A helical protein surface that mixes hydrophobic, polar and charged side chains poses a chemical problem: a binder must cover the greasy groups without leaving the polar ones stripped of water and unpartnered. Here that surface belongs to the archaeal UPF0147 protein EU549_02265, and the binder is a 63-residue minibinder.

Target sequence: MPTEEGQDDNEGNKEYLDSDDDEEYDDDEYDDDEYDDEIDPEETIQQIIQLLAQVCNNSSVPRNIRRAADDAIRILESEKGTPAHKASNAISILDEISQDPNCPLYARTKIWNTVSLLETIQD

Starting binder: SDERRKRLYKLAYQLQYQLPELMKQNKGGGGDDDEEIREVIEELLEIIDRLAKLLRKMEKKEQ

Predicted complex (target, then binder):
């Protein structure tokens, strides 16, 4: 059984993650050799868009917060700019709205998650 | 950069401040009917771990 559902250290690598629990696609299993192999920021962007869509589609979230999440999605879907530039712009929007006292905790947590993922994207 | 590092520390403080409050709320749920709070706690822990890794990488770069 290659997977345990322990909710601990799944972060180091993606080998347990989504499709086949312990897959390493064509990449090596080395965790920091990927600096020369590109880490595909588009895969991370798609993950972020999925998280933001959960905020946009939740009618219990105040409208201004849903709007900010949508604006961030549009930036990330744009073909204009590098992934790092798009991430920087999205962070500006999301960090500000994450401090809104009207933001419910579940939405704030999603936004914090997306900001932390955006911070992994750099040129 | 210093601004990015400060932003990451600020976010980490916010999450670490929130986590004990949620654990208090979940502690009373021995019957385990409060799945929503558990899911938030799991997501917060994942985010905190990611931020810790980012901060360690930035410390090595600045040295």
């Amino acid at each position: 059984m290659p997977t345990e559902e322990g909710q601990d250290d799944n972060e180091g690598n993606k080998e347990y993650l989504d499709s086949d629990d312990d897959e390493e696609y064509d990449d090596d299993e080395y965790d920091d050799d990927e600096y020369d192999d590109e880490i595909d920021p588009e895969e991370t962007i798609q993950q972020i868009i999925q998280l933001l869509a959960q905020v946009c589609n939740n009618s219990s979230v105040p409208r201004n917060i849903r709007r900010a999440a949508d604006d961030a999605i549009r930036i990330l879907e744009s073909e204009k700019g590098t992934p790092a530039h798009k991430a920087s712009n999205a962070i500006s929007i999301l960090d500000e709205i994450s401090q809104d006292p009207n933001c419910p905790l579940y939405a704030r947590t999603k936004i914090w998650n997306t900001v932390s993922l955006l911070e992994t994207i750099q040129d | 950069s210093d601004e990015r590092r400060k932003r990451l520390y600020k976010l980490a403080y916010q999450l670490q401040y929130q986590l004990p409050e949620l654990m208090k709320q979940n502690k009373g749920g021995g019957g385990d009917d409060d799945e929503e709070i558990r899911e938030v706690i799991e997501e917060l822990l994942e985010i905190i771990d990611r931020l810790a890794k980012l901060l360690r990488k930035m410390e090595k770069k600045e040295q």

Every verdict on binding comes from a prediction, and the structures too are computed, not measured. The binder's two helices lie across the target's Leu105, Trp112, Ser116 and Glu119. Each round mutates the current lead, the best design so far.

## Round 1: V40I+L51W

The V40I+L51W variant's affinity is estimated to be lower than that of the starting design, which stays the lead. Binder Ile40 keeps valine's contacts with target Leu105 and Thr109, but Trp51 loses leucine's packing against target Ser116. The indole may be too bulky to settle there.

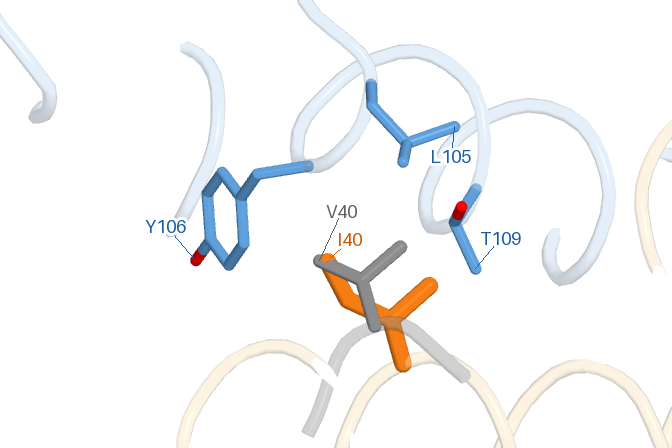
V40I, with the old side chain gray, the new one orange, and target Leu105, Tyr106 and Thr109 blue. Throughout, dashed lines are the polar contacts of just the one model drawn; only those that persist from model to model count as bonds in the text.

## Round 2: L11Y+L51S

The L11Y+L51S change seems to hurt predicted binding. Binder Tyr11 still meets target Trp112, adding packing against Val115 and a hydrogen bond to Asp95. However, the small Ser51 loses target Ser116, and binder Leu8 leaves target Glu119. These losses may outweigh the gains.

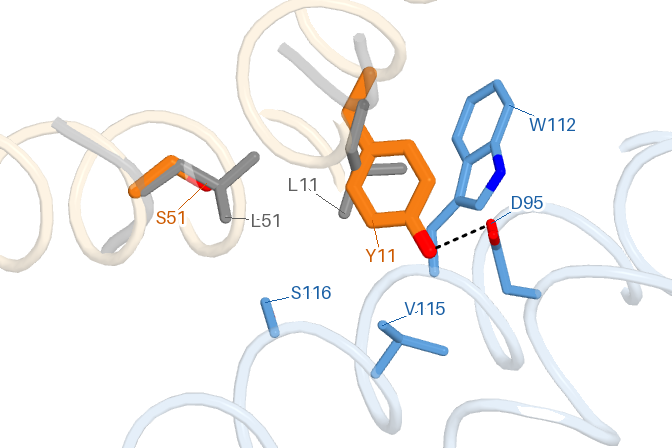
L11Y+L51S beside target Asp95, Trp112, Val115 and Ser116.

## Round 3: K53R+L54Q

Carrying K53R+L54Q, the binder is predicted to form a stronger interaction, and this becomes the current lead. On helix 2, Leu54 rests against target Glu119 and Thr120; glutamine keeps the Thr120 contact and hydrogen-bonds to the backbone of target Ser116. Binder Arg53 forms a salt bridge with target Asp36, whereas lysine has no steady partner. Either new polar contact could contribute.

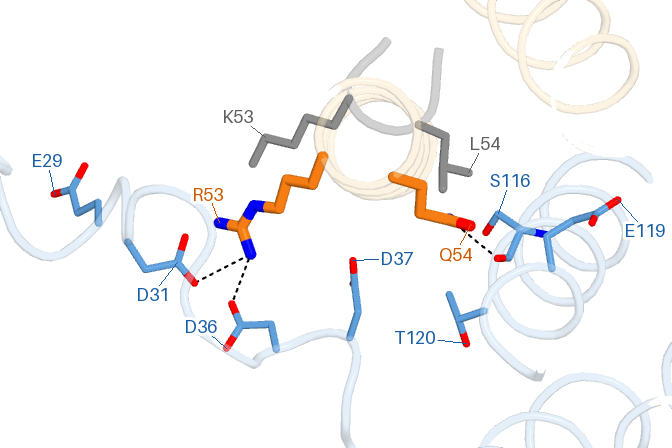
K53R+L54Q with target residues including Asp36, Ser116, Glu119 and Thr120.

## Round 4: L11I+L15S

Versus the current lead, L11I+L15S is predicted to bind about equally well, and it is not kept. On helix 1, Ile11 holds target Trp112 and Val115 but loses Ser116, while Ser15 only grazes the Trp112 that leucine covers. New contacts from binder Arg7, including a salt bridge to target Asp95, may compensate.

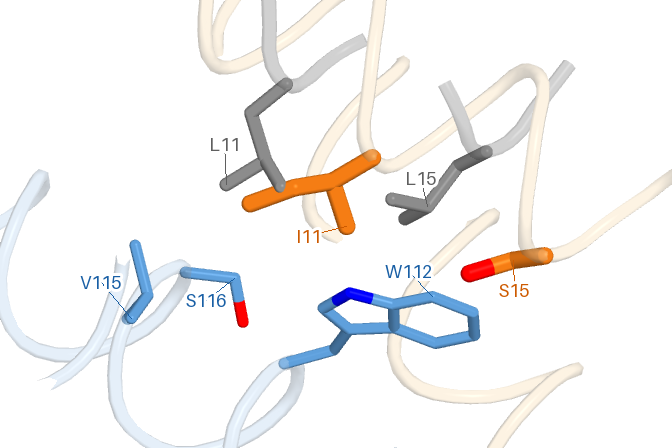
L11I+L15S beside target Trp112, Val115 and Ser116.

## Round 5: L11I+Q18E

The L11I+Q18E variant's estimated affinity is far below the current lead's. Binder Ile11 again loses target Ser116. Glu18 trades glutamine's packing against target Leu105 for contact with Trp112 and a salt bridge to Arg108. Desolvating a carboxylate beside these hydrophobic residues may cost more than the bridge repays.

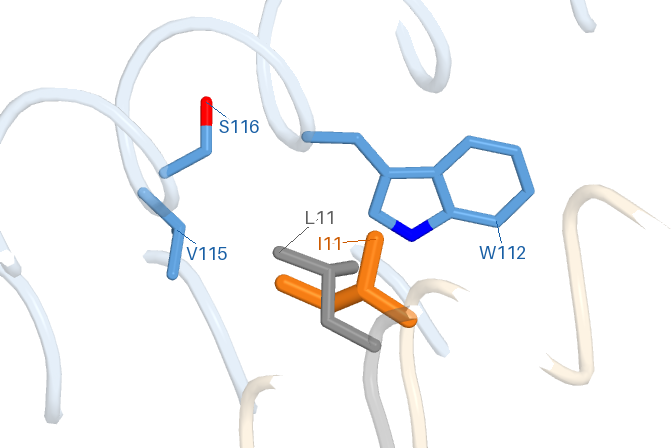
L11I beside target Trp112, Val115 and Ser116.

## Round 6: L44Q+R56D

The L44Q+R56D change seems to hurt badly, and the prediction yields no reliable complex. In the lead, binder Leu44 lies against target Thr109 and Trp112, while binder Arg56 has no steady target contact. A polar amide plausibly suits that packed position poorly, though aspartate could also destabilize helix 2.

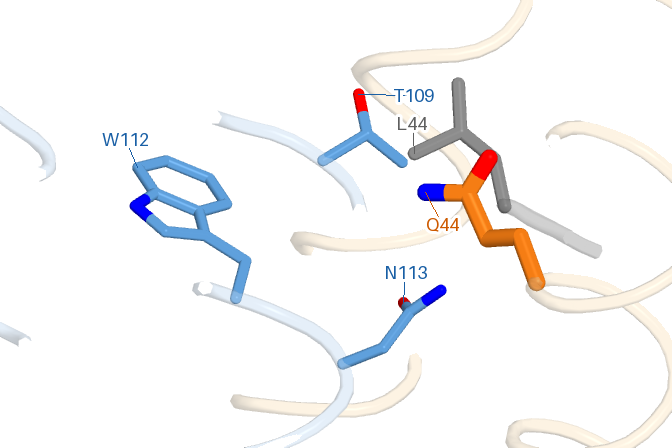
L44Q with target Thr109, Trp112 and Asn113.

## Round 7: L22W+Q54Y

With L22W+Q54Y, the modelled interaction is much weaker than the current lead's, and the binder cannot be placed with confidence. The lead's Leu22 meets target Leu105, and its Gln54 bonds to the target backbone at Ser116. Large rings may crowd either end of the interface.

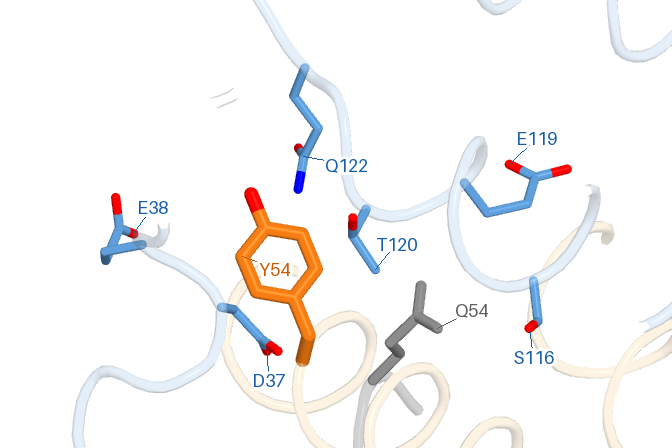
Q54Y, laid onto the earlier design's pose, near target Ser116, Glu119 and Thr120.

## Round 8: L15Y+R50K

Against the current lead, L15Y+R50K is expected to bind far worse, with no dependable pose. The lead's Arg50 hydrogen-bonds to target Asn113 and Ser116, a network that lysine's single amino group may struggle to reproduce. Tyrosine might also disturb the fit of binder Leu15 against target Trp112.

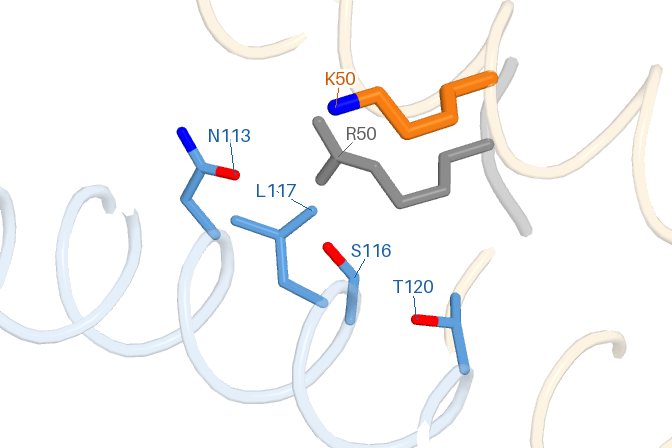
R50K with target Asn113, Ser116, Leu117 and Thr120.

## Round 9: E43K+L51Q

The E43K+L51Q variant's affinity is estimated to be much lower than the current lead's. Binder Glu43 makes a salt bridge with target Lys110 and a hydrogen bond to Asn113. Lysine loses both, keeps only Thr109, and probably repels Lys110. Binder Gln51 scarcely reaches target Ser116, and binder Leu44 and Gln54 each lose a contact too.

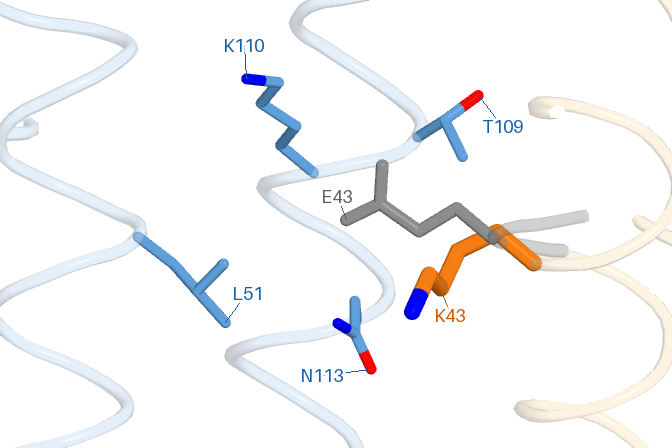
E43K with target Thr109, Lys110 and Asn113.

## Round 10: L8I+K10T

The L8I+K10T change appears to weaken computed binding. Binder Ile8 meets target Glu119 as leucine does, and Thr10 gives up only faint contacts with target Asp95 and Gln99. The contacts explain little; two beta-branched residues may make helix 1 less stable.

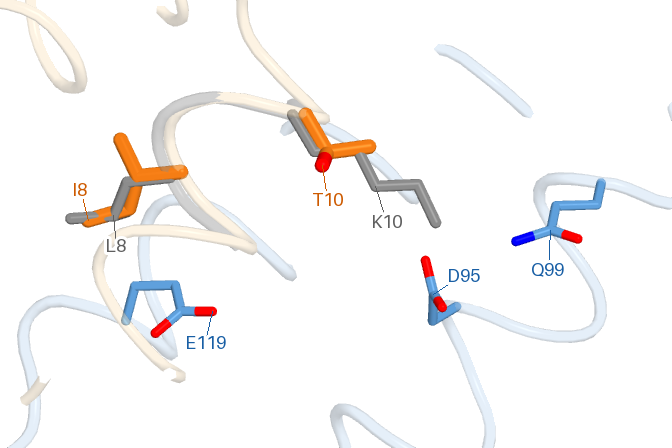
L8I+K10T near target Asp95, Gln99 and Glu119.

## Round 11: V40I+K57E

Carrying V40I+K57E, the binder forms a stronger predicted interaction, and both mutations join the current lead. Binder Ile40 meets the same target residues as valine, Leu105, Tyr106 and Thr109, perhaps filling the space better. Glu57 loses lysine's contact with target Asp37. Neither mutation is tested alone, but the result suggests that L51W is the liability in round 1.

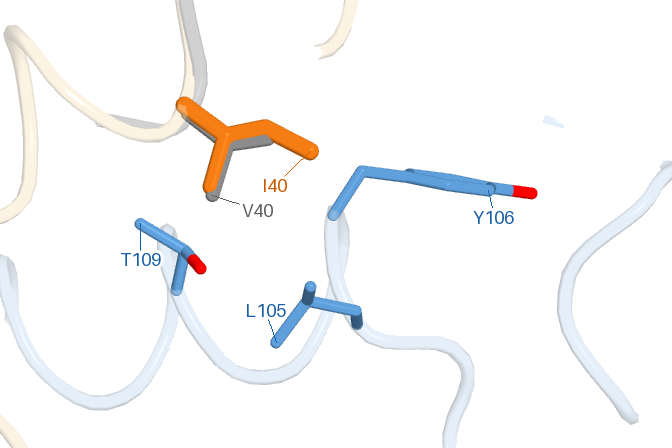
V40I beside target Leu105, Tyr106 and Thr109.

## Round 12: L11I+I47T

Versus the current lead, L11I+I47T is predicted to bind far worse, and its placement is uncertain. The lead's Ile47 sits against target Trp112 and Asn113. Because L11I is tolerated in round 4, the smaller, more polar Thr47 is the likelier cause.

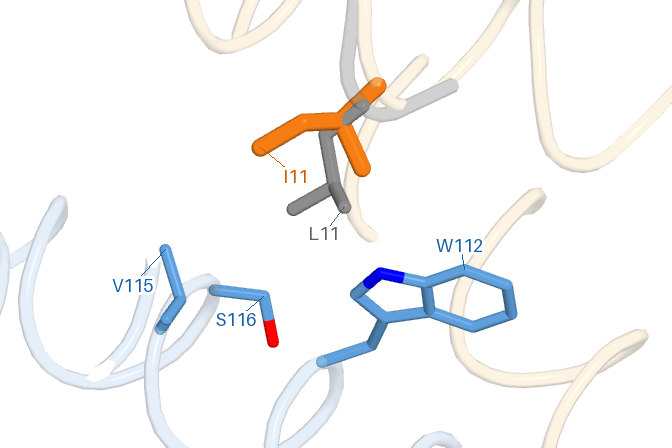
L11I, laid onto the earlier design's pose, with target Trp112, Val115 and Ser116.

## Round 13: K10R+Q54L

The K10R+Q54L variant's estimated affinity is close to that of the current lead, which stands. The pose shifts, and binder Arg10 gains a salt bridge to target Asp95. Leu54 keeps contact with target Glu119 and Thr120 but cannot make glutamine's hydrogen bond, which therefore seems dispensable or replaceable.

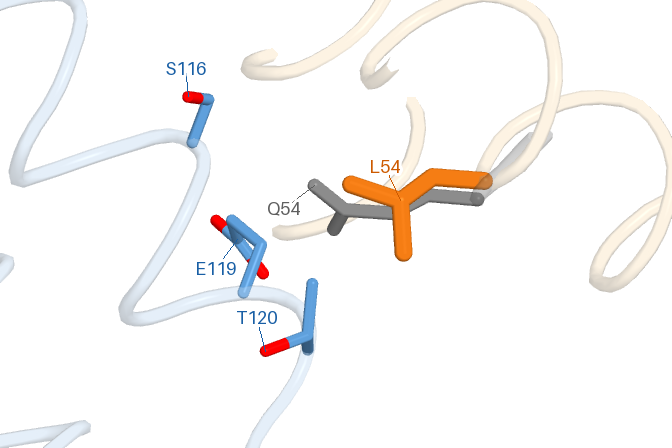
Q54L with target Ser116, Glu119 and Thr120, the old binder laid onto the new pose.

## Round 14: L8M+A12L

The L8M+A12L change seems to do little to predicted binding and is set aside. Binder Met8 takes over leucine's contact with target Glu119, and position 12 remains without a steady partner. Contacts lost by binder Leu11 and Gln54, and one gained by Arg50, have no evident net effect.

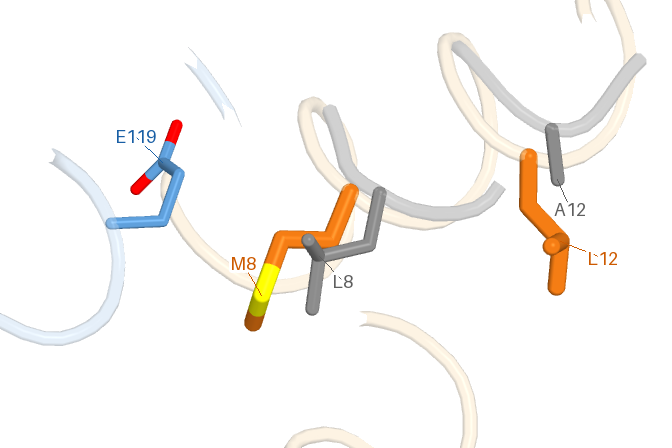
L8M+A12L with target Glu119.

## Round 15: L11I+L45Q

With L11I+L45Q, the binder's modelled interaction is weaker than the current lead's. Ile11 loses target Ser116, and binder Gln54 loses target Glu119, although helix 1 gains contacts elsewhere. Binder position 45 has no steady target contact before or after, so glutamine may act through the binder's own fold.

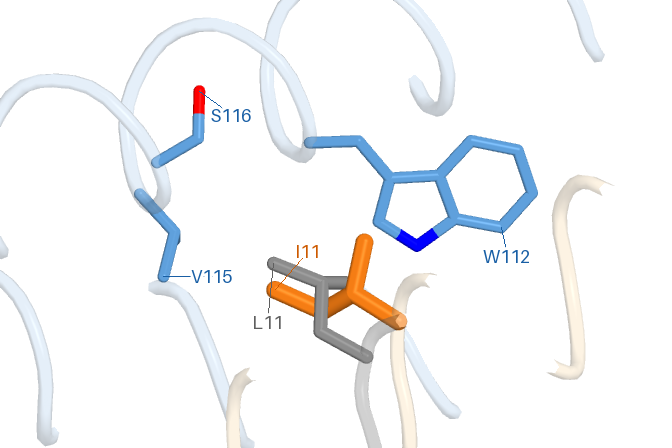
L11I near target Trp112, Val115 and Ser116.

## Round 16: L11I+Q14E

Compared with the current lead, L11I+Q14E is expected to bind worse. Binder Gln14 only brushes target Trp112, whereas glutamate presses against it, perhaps at a desolvation cost. Binder positions 11 and 51 both lose target Ser116, and a new salt bridge from binder Lys10 to target Asp95 apparently falls short of compensating.

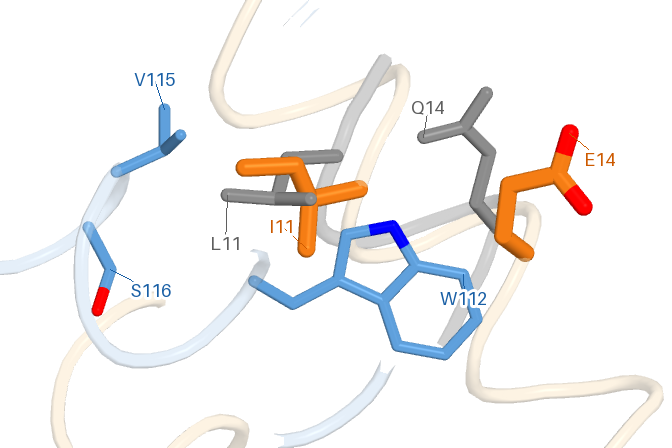
L11I+Q14E beside target Trp112, Val115 and Ser116.

## What the target wants

The best design overall comes from round 11 and carries V40I+K53R+L54Q+K57E: SDERRKRLYKLAYQLQYQLPELMKQNKGGGGDDDEEIREIIEELLEIIDRLARQLREMEKKEQ

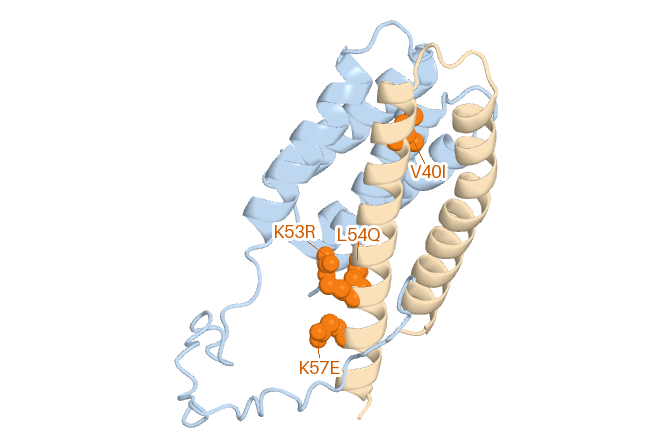
The final complex, with the target pale blue, the binder pale orange and the mutated side chains as orange spheres.

The predictions favor aliphatic side chains around target Trp112, supplied by binder Leu11, Leu15, Leu44 and Ile47, although serine is tolerated at position 15 in one pairing. Binder Leu22 and Ile40 extend this cover to target Leu105, and Leu51 meets target Ser116.

They also favor matched polar partners: binder Glu43 for target Lys110 and Asn113, and binder Arg50 for target Asn113 and Ser116. Binder Arg4 and Arg7, never mutated, pair with target Glu119. Binder position 54 accommodates glutamine or leucine.

Since mutations come in pairs, individual blame remains an inference. Still, the predictions argue against polar replacements at binder positions 44, 47 and 51, aromatic rings at 15, 22, 51 and 54, carboxylates at 14 and 18, and lysine at 43 or 50. A new salt bridge alone does not ensure better predicted binding.